# Mutating a Nanobody Against an XRE-Family Regulator

The most distinctive feature of this target site is a glutamate just past the end of a helix, an acidic residue in a loop beside a leucine and within reach of three residues of the starting binder. The target is a DNA-binding transcriptional regulator of the XRE family, with a helix-turn-helix domain, from Flavobacteriaceae. The binder is a nanobody of 122 residues.

Target sequence: MFFVDFCSMSRTRKNPIPEIVVLFGKRIKELRLERKMSQMDVGAALGIDRENIRKYEKGLQEPKLSTIIKFAELFEVDFEKLVSNS

Starting nanobody sequence: QVQLAESGGGLVQAGGSLRLSCAASGRDFDDVSMGWFRQAPGKERDFVAGILIRFGGTYYADSVKGRFTITRDNYKNTLYLQMDSLKPEDTAVYYCKGRVGDRLTGERYTVWGQGTLVTVSS

Folding the sequences together gives this model.
Amino acid sequence: MFFVDFCSMSRTRKNPIPEIVVLFGKRIKELRLERKMSQMDVGAALGIDRENIRKYEKGLQEPKLSTIIKFAELFEVDFEKLVSNS
Amino acid sequence: QVQLAESGGGLVQAGGSLRLSCAASGRDFDDVSMGWFRQAPGKERDFVAGILIRFGGTYYADSVKGRFTITRDNYKNTLYLQMDSLKPEDTAVYYCKGRVGDRLTGERYTVWGQGTLVTVSS
């Protein structure tokens, strides 16, 4: 039997989270782990609280454009890598 | 073409301090980020500290947090690493790294300095 933790759903959105926000979160998590950085390390570098890094990675918060640019510069990737399907 | 030149290495007693400098030269480029790496004999080059030029954010390897401080003087186009409370395990060749954009082509690329030796004696 597949179990899913529903705690976040009991407190959650009226609207579904856009797929691109979820994909962005997966991409920045992959990039962070490749560089062996903690969420705290990323937060310190970008001036973003660690809890917000966690939310971005889980697709629970849509990043501002300026936030996406900060991630692109930190991870040394083109902006398009973070916001496209390729 | 961008060139990086490190200086400030030398021999220091454990507990002492050193300040490394990295002068950047070249024209028609924009800096995106800069950082310091180090390589002990027989080991791979390890990350030490980085700075995002436009946002000013800094980040450090766990082994140097609280002891090392990265800063940049935009006016002099120079990156610094202040190294306090030095330990023998900090002994390494220290390299300056830049991630730069070519203003004419928009291409981004990585530049390394030649390295400066830091030796920390017990």

Numbering runs sequentially along each chain and does not follow an antibody scheme. The structures are computed models, and every effect reported here rests on a structure prediction model's score for the interface, not on a measurement.

The glutamate is target E76. In the starting model it accepted a salt bridge from binder K97, a hydrogen bond from S33 and packing from R99. One helical turn earlier, target E73 formed a salt bridge with binder R54 and was packed by V32 and F55, the latter also resting on K70. A greasier patch lay alongside: binder L52 covered target L74, and Y59 covered M37, A45 and L74. At the edge, binder K65 paired with target D41, while binder D62 placed a like charge near that same aspartate.

## 1. S33T, G57P and K97R

Together, these three binder mutations were expected to hurt badly, and the starting design remained the current lead. S33 in CDR1 and K97 in CDR3 had both bonded to target E76, while G57 in CDR2 only grazed A45. The model placed none of the replacements with confidence. Threonine keeps serine's hydroxyl and arginine keeps lysine's charge, so the contacts do not explain the loss or assign it to one mutation.

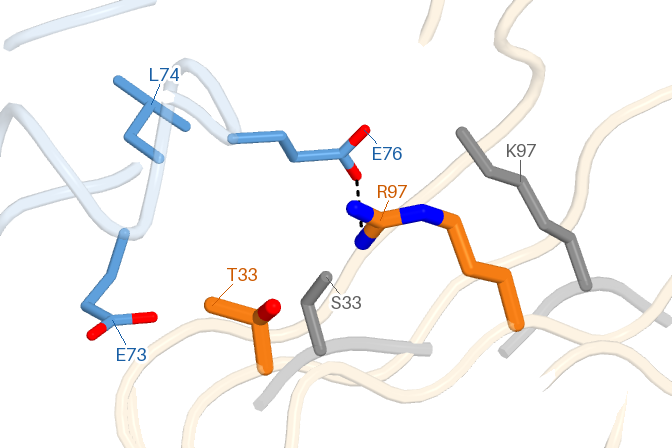
Binder mutations S33T and K97R near target E73, L74 and E76, with the old side chains in gray, the new ones in orange and the target's residues in blue. Each close-up shows one of several predicted models, with close polar atoms joined by dashes; the text follows the consensus of the predictions, so the two can differ.

## 2. V32Y, L52Y and R54Y

This triple tyrosine change was expected to hurt severely, so the current lead stood. V32 in CDR1 had packed on target E73, L52 in CDR2 on L74, and R54 in CDR2 had held E73 through a salt bridge. None of the tyrosines settled into a reliable position. Tyrosine carries no positive charge to replace arginine's, which may have contributed, but the three effects cannot be separated.

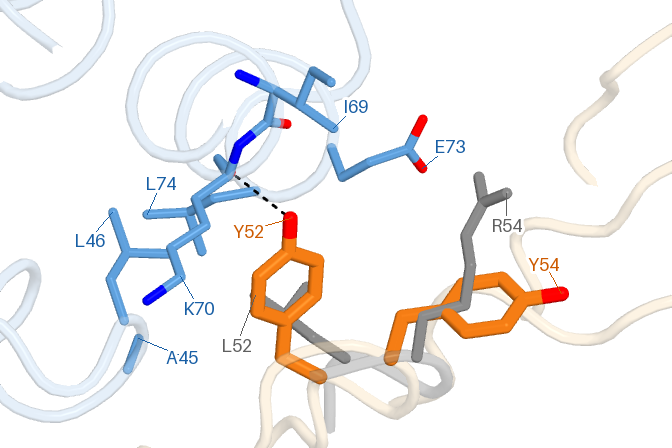
Binder mutations L52Y and R54Y near target A45, L46, I69, K70, E73 and L74.

## 3. G57D

Changing this CDR2 glycine to aspartate was expected to hurt badly, and the current lead was kept. G57 had made only slight contact with target A45. The aspartate had no dependable placement, so its own contacts cannot be read. With no other mutation present, the predicted loss belongs to this position. A plausible reason is that a larger, charged side chain fitted poorly beside a small nonpolar alanine.

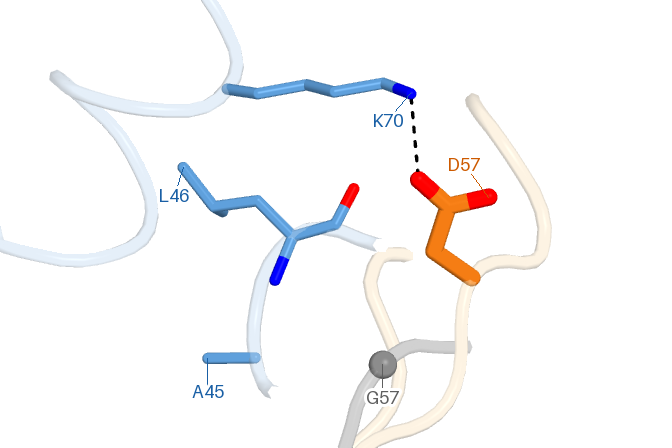
Binder mutation G57D near target A45, L46 and K70.

## 4. Y59H

This CDR2 mutation was expected to make little difference, and the current lead kept its tyrosine. Y59 had packed on target M37, A45 and L74, and H59 packed on the same three residues. Both side chains are aromatic, which probably let the smaller histidine ring preserve the nonpolar contact.

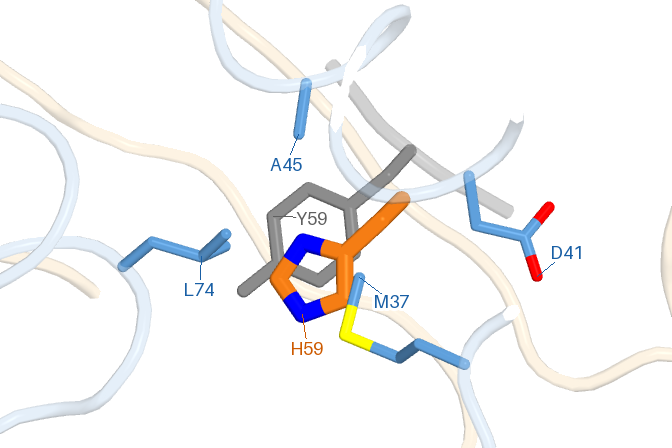
Binder mutation Y59H near target M37, D41, A45 and L74.

## 5. L52M and G57Y

The pair was expected to hurt badly, leaving the current lead unchanged. In CDR2, L52 had packed on target L74 and G57 had lightly touched A45. Neither new side chain was modelled with confidence. Methionine is nonpolar like leucine, whereas tyrosine is far bulkier than glycine, so crowding at 57 is a reasonable suspicion. The pairing leaves it unproven.

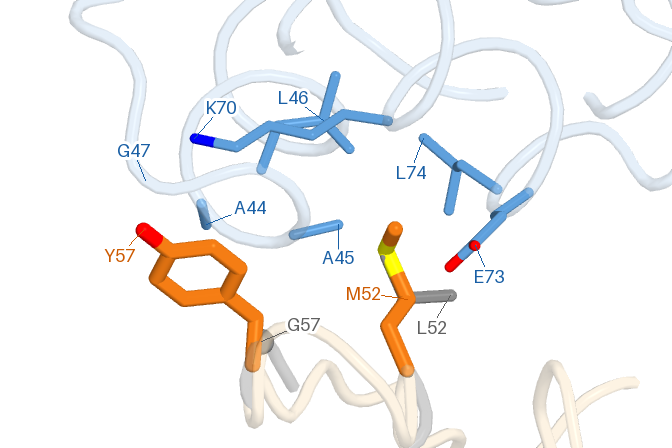
Binder mutations L52M and G57Y near target A44, A45, L46, G47, K70, E73 and L74.

## 6. R99Y

With this CDR3 mutation the modelled interaction got stronger, and the tyrosine variant became the current lead. R99 had packed on target E76 without a recorded salt bridge. Y99 kept that packing, and its side chain added a hydrogen bond to the backbone of E76. Tyrosine's combination of an aromatic ring and a polar hydroxyl likely suited this spot.

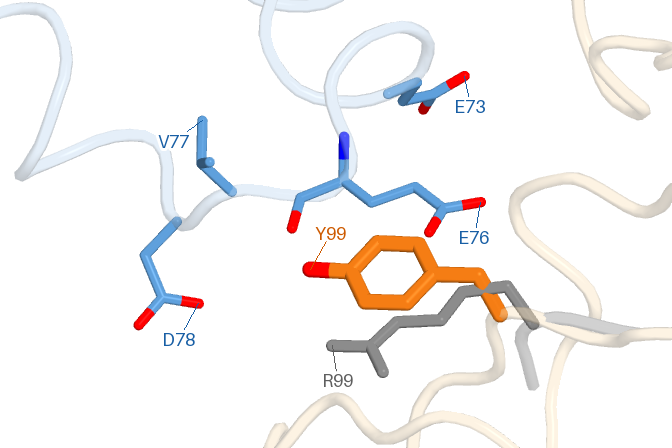
Binder mutation R99Y near target E73, E76, V77 and D78.

## 7. F55W

Replacing this CDR2 phenylalanine with tryptophan was expected to help, and W55 joined Y99 in the current lead. F55 had packed on target I69 and K70 in that lead. W55 stayed against K70, gave up the recorded contact with I69 and formed a hydrogen bond to E73. Tryptophan can hydrogen-bond where phenylalanine cannot, a likely advantage beside an acidic residue.

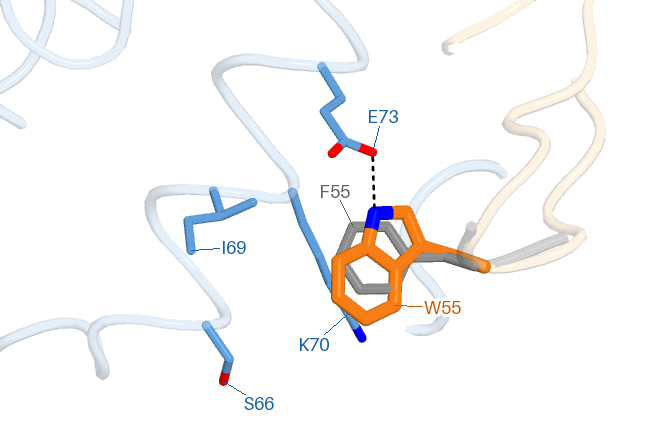
Binder mutation F55W near target S66, I69, K70 and E73.

## 8. L52Y, T58M and Y99V

This combination was expected to hurt badly, and the current lead was retained. L52 had packed on target E73 and L74, T58 in CDR2 had brushed A44 and A45, and Y99 had packed on E76. No replacement had a trustworthy position. Valine lacks tyrosine's ring and hydroxyl, which may have weakened the predicted contact with E76, although either of the other mutations could be responsible.

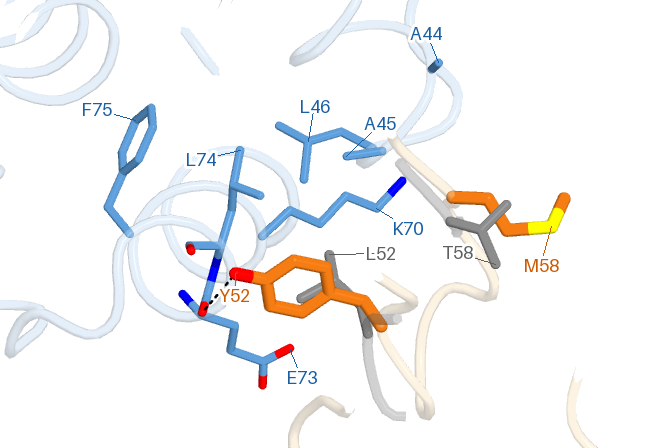
Binder mutations L52Y and T58M near target A44, A45, L46, K70, E73, L74 and F75.

## 9. V32I and K97L

This pair was expected to hurt severely, so nothing was carried forward. V32 had packed on target E73, and K97 had formed a salt bridge with E76. The model was unsure of both new side chains. Isoleucine is a modest enlargement of valine, but leucine cannot replace lysine's positive charge. That makes K97L the likelier cause, though this step did not test it alone.

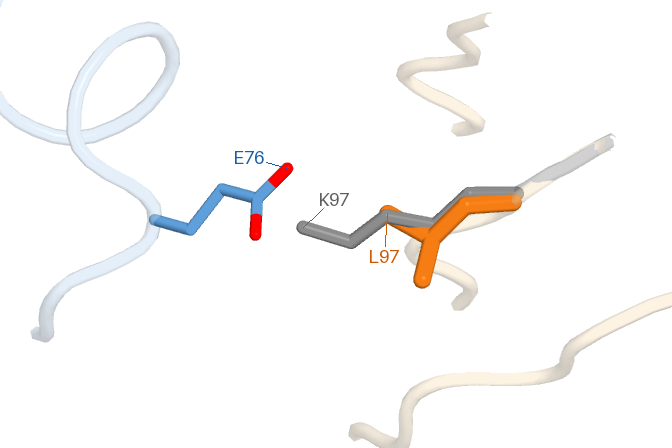
Binder mutation K97L near target E76, with the variant laid onto the earlier design's pose.

## 10. L52K and K97N

Both mutations together were expected to hurt badly, and the current lead held. L52 had covered target E73 and L74, while K97 had paired with E76. Neither lysine at 52 nor asparagine at 97 was placed convincingly. The pair put a charge where a nonpolar side chain had met L74 and removed one opposite E76. Either change could plausibly matter, and their shares remain unknown.

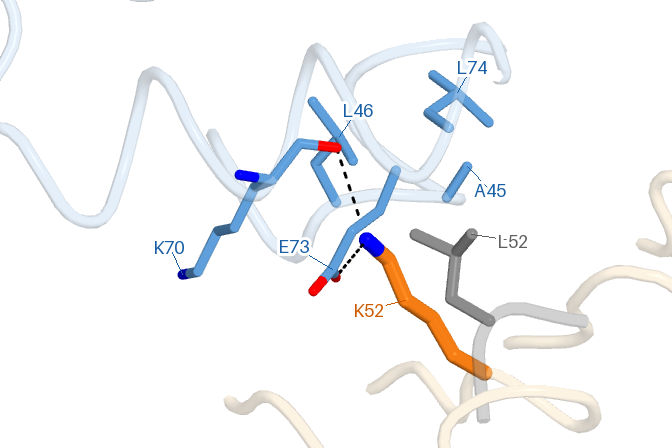
Binder mutation L52K near target A45, L46, K70, E73 and L74.

## 11. V32I, S33K and K97R

The modelled interaction got stronger with these three mutations, and all were carried into the current lead. I32 kept its predecessor's packing on target E73, and R97 kept the salt bridge to E76. The clearest new contacts came from K33: its side chain formed a salt bridge with E76 and a hydrogen bond to the backbone of L74, where S33 had made one hydrogen bond to E76. Added positive charge beside a glutamate probably helped, but the gain belongs to the set.

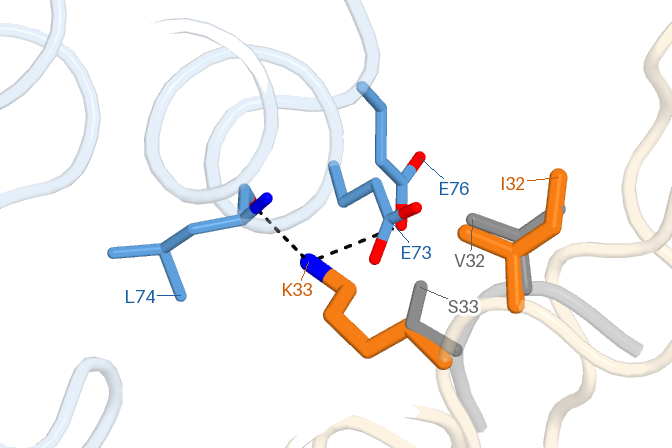
Binder mutations V32I and S33K near target E73, L74 and E76.

## 12. R54I, G57L and R97K

This set was expected to hurt, and the current lead was unchanged. R54 lost its salt bridge to target E73, with I54 only skimming that residue. L57 gained packing on L46 and K70, while K97 preserved the salt bridge to E76. Elsewhere, L52 lost contact with L74, Y59 with M37, and K65 with D41. Losing charge at 54 and adding bulk at 57 are both plausible causes that this step cannot separate.

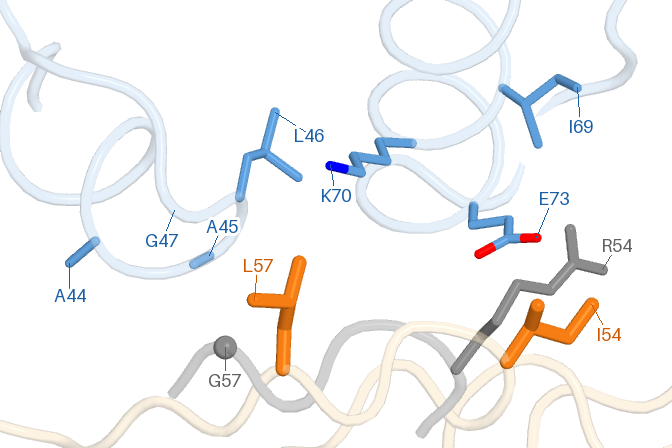
Binder mutations R54I and G57L near target A44, A45, L46, G47, I69, K70 and E73.

## 13. R97S, Y99R and R108Q

These CDR3 mutations were together expected to hurt, and none was adopted. R97 had made a salt bridge with target E76, whereas S97 had no lasting contact with the target. R99 packed on E76 as Y99 had, and position 108 lacked a steady contact before and after. The missing positive charge at 97 offers the simplest explanation, though not an isolated one.

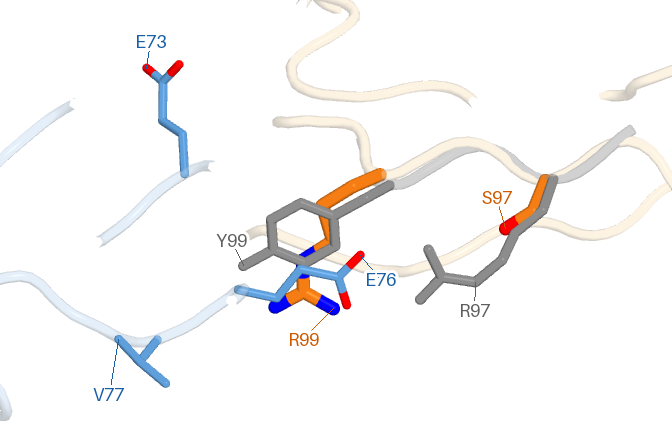
Binder mutations R97S and Y99R near target E73, E76 and V77.

## 14. G57V and Y99N

The two mutations were expected to hurt badly, and the current lead persisted. G57 had lightly touched target A44 and A45, and Y99 had packed on E76. The model offered no reliable arrangement for valine or asparagine. Valine adds bulk at 57 and asparagine removes an aromatic ring at 99, so both may have contributed.

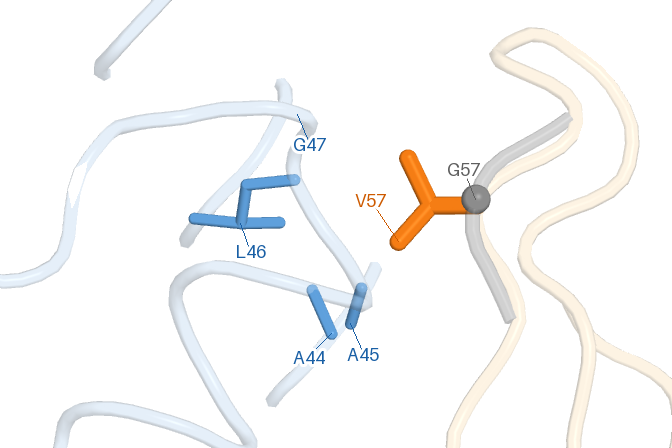
Binder mutation G57V near target A44, A45, L46 and G47, with the variant laid onto the earlier design's pose.

## 15. I32R

This single CDR1 mutation was expected to hurt severely, and I32 stayed in the current lead. Both I32 and R32 packed on target E73, and Y99 even gained a hydrogen bond to E76. An arginine near a glutamate might seem favorable, yet no salt bridge appeared. The listed contacts do not explain the size of the predicted loss.

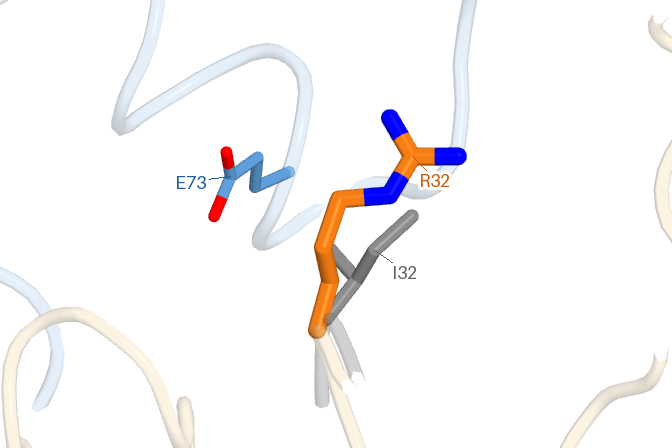
Binder mutation I32R near target E73.

## 16. R97M and Y99F

This CDR3 pair was expected to hurt badly, so the current lead did not change. R97 had made a salt bridge with target E76, and Y99 had packed on the same residue. Neither replacement was confidently positioned. Methionine removes the positive charge and phenylalanine the hydroxyl. The lost charge is probably the greater concern beside a glutamate, but the mutations were not separated.

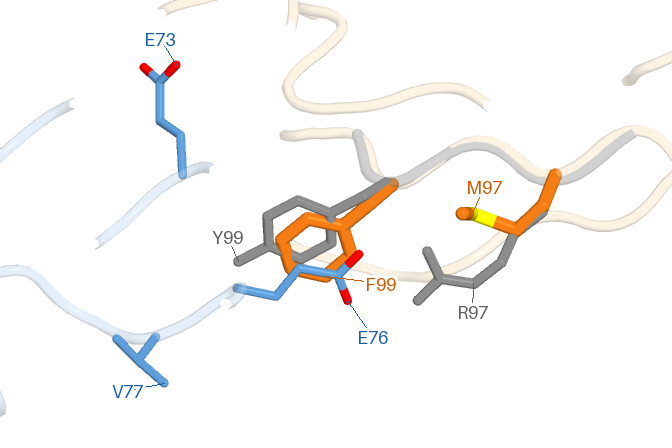
Binder mutations R97M and Y99F near target E73, E76 and V77, with the variant laid onto the earlier design's pose.

## 17. G57F

On its own, this CDR2 mutation was expected to hurt severely, and the glycine was retained. G57 had only brushed target A44 and A45, whereas F57 packed on A45, L46, G47 and K70. Meanwhile, Y59 lost its packing on M37. The bulky ring may have disturbed its surroundings, so its additional contacts did not bring a better prediction.

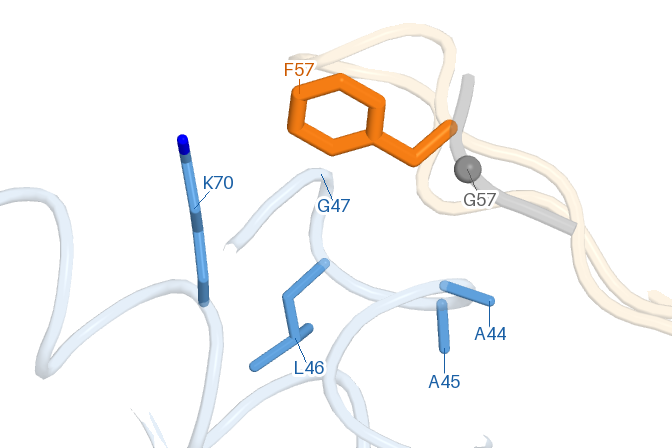
Binder mutation G57F near target A44, A45, L46, G47 and K70.

## 18. Y99R

Returning this CDR3 position to arginine was expected to change little, and the current lead kept Y99. Both side chains packed on target E76. Tyrosine had been favored over arginine earlier, but by now K33 and R97 both carried positive charge to E76, and the surrounding changes may have reduced the difference. The result also makes Y99R an unlikely main cause of the loss in step 13.

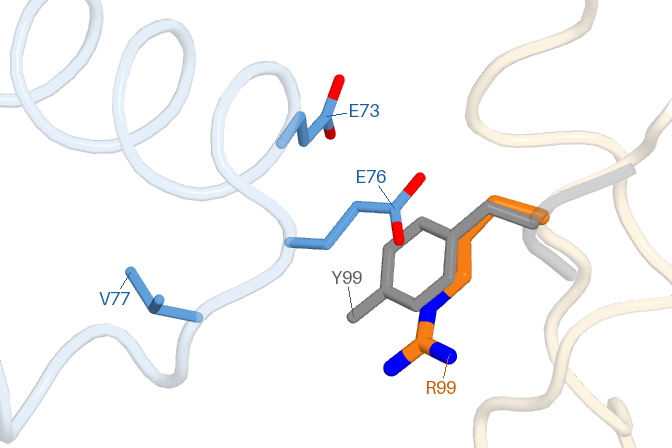
Binder mutation Y99R near target E73, E76 and V77.

## 19. Y59W and Y99H

With this pair the modelled interaction got stronger, and both mutations entered the current lead. W59 packed on target M37, A45 and L74, just as Y59 had, and H99 kept the packing on E76. Tryptophan's larger aromatic surface may suit the nonpolar patch, but the unchanged contact partners do not show which mutation brought the gain.

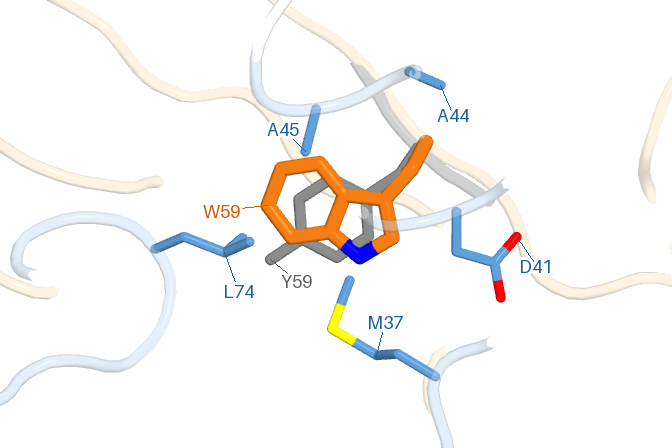
Binder mutation Y59W near target M37, D41, A44, A45 and L74.

## The best design

The last current lead was the best overall and was predicted to be far better than the start, with a confidently modelled interface. It carried V32I, S33K, F55W, Y59W, K97R and R99H.

Best nanobody sequence: QVQLAESGGGLVQAGGSLRLSCAASGRDFDDIKMGWFRQAPGKERDFVAGILIRWGGTWYADSVKGRFTITRDNYKNTLYLQMDSLKPEDTAVYYCRGHVGDRLTGERYTVWGQGTLVTVSS

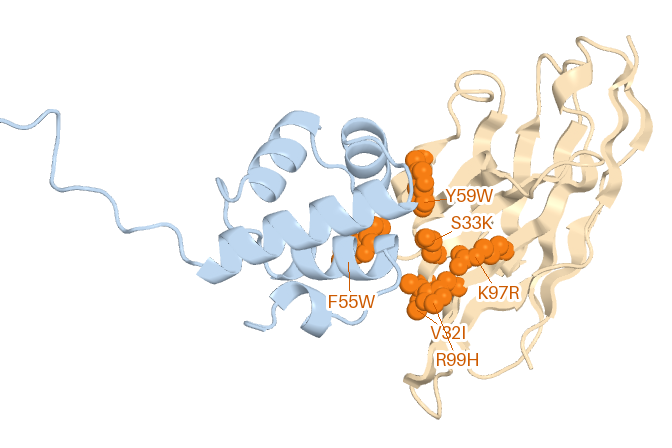
The whole complex, with the target in pale blue, the binder in pale orange and the side chains that differ from the start as orange spheres.

## What this target wants from a binder

The predictions favor positive charge facing target E76. At binder position 97, lysine and arginine both maintained the salt bridge, while every set that replaced them with an uncharged residue was expected to hurt. Lysine at 33 added a second charged contact, although its benefit was never isolated. Position 99 tolerated tyrosine, arginine and histidine packed against E76. Valine, asparagine and phenylalanine appeared there only in unsuccessful combinations, so their own effects remain uncertain.

Around target E73, tryptophan at 55 had clear support from a single mutation. Arginine at 54 supplied a salt bridge, and both sets that removed it were predicted to be worse, though other changes came with them. At 32, isoleucine was compatible with the best design, while arginine alone was strongly disfavored.

The patch formed by target M37, A45 and L74 suited an aromatic residue at 59: tyrosine and histidine scored alike, and tryptophan belonged to the best pair. Leucine at 52 is the cautious choice, since tyrosine, methionine and lysine appeared only in sets expected to hurt badly.

Glycine at 57 is the clearest residue to preserve. Aspartate and phenylalanine each failed alone in the predictions, and every set with a larger residue there also fared worse. Extra contact at this position was no guarantee of a stronger modelled interaction. Finally, binder K65 paired with target D41, whereas D62 remained a like charge nearby. Changing D62 was not tested, so it remains an open question.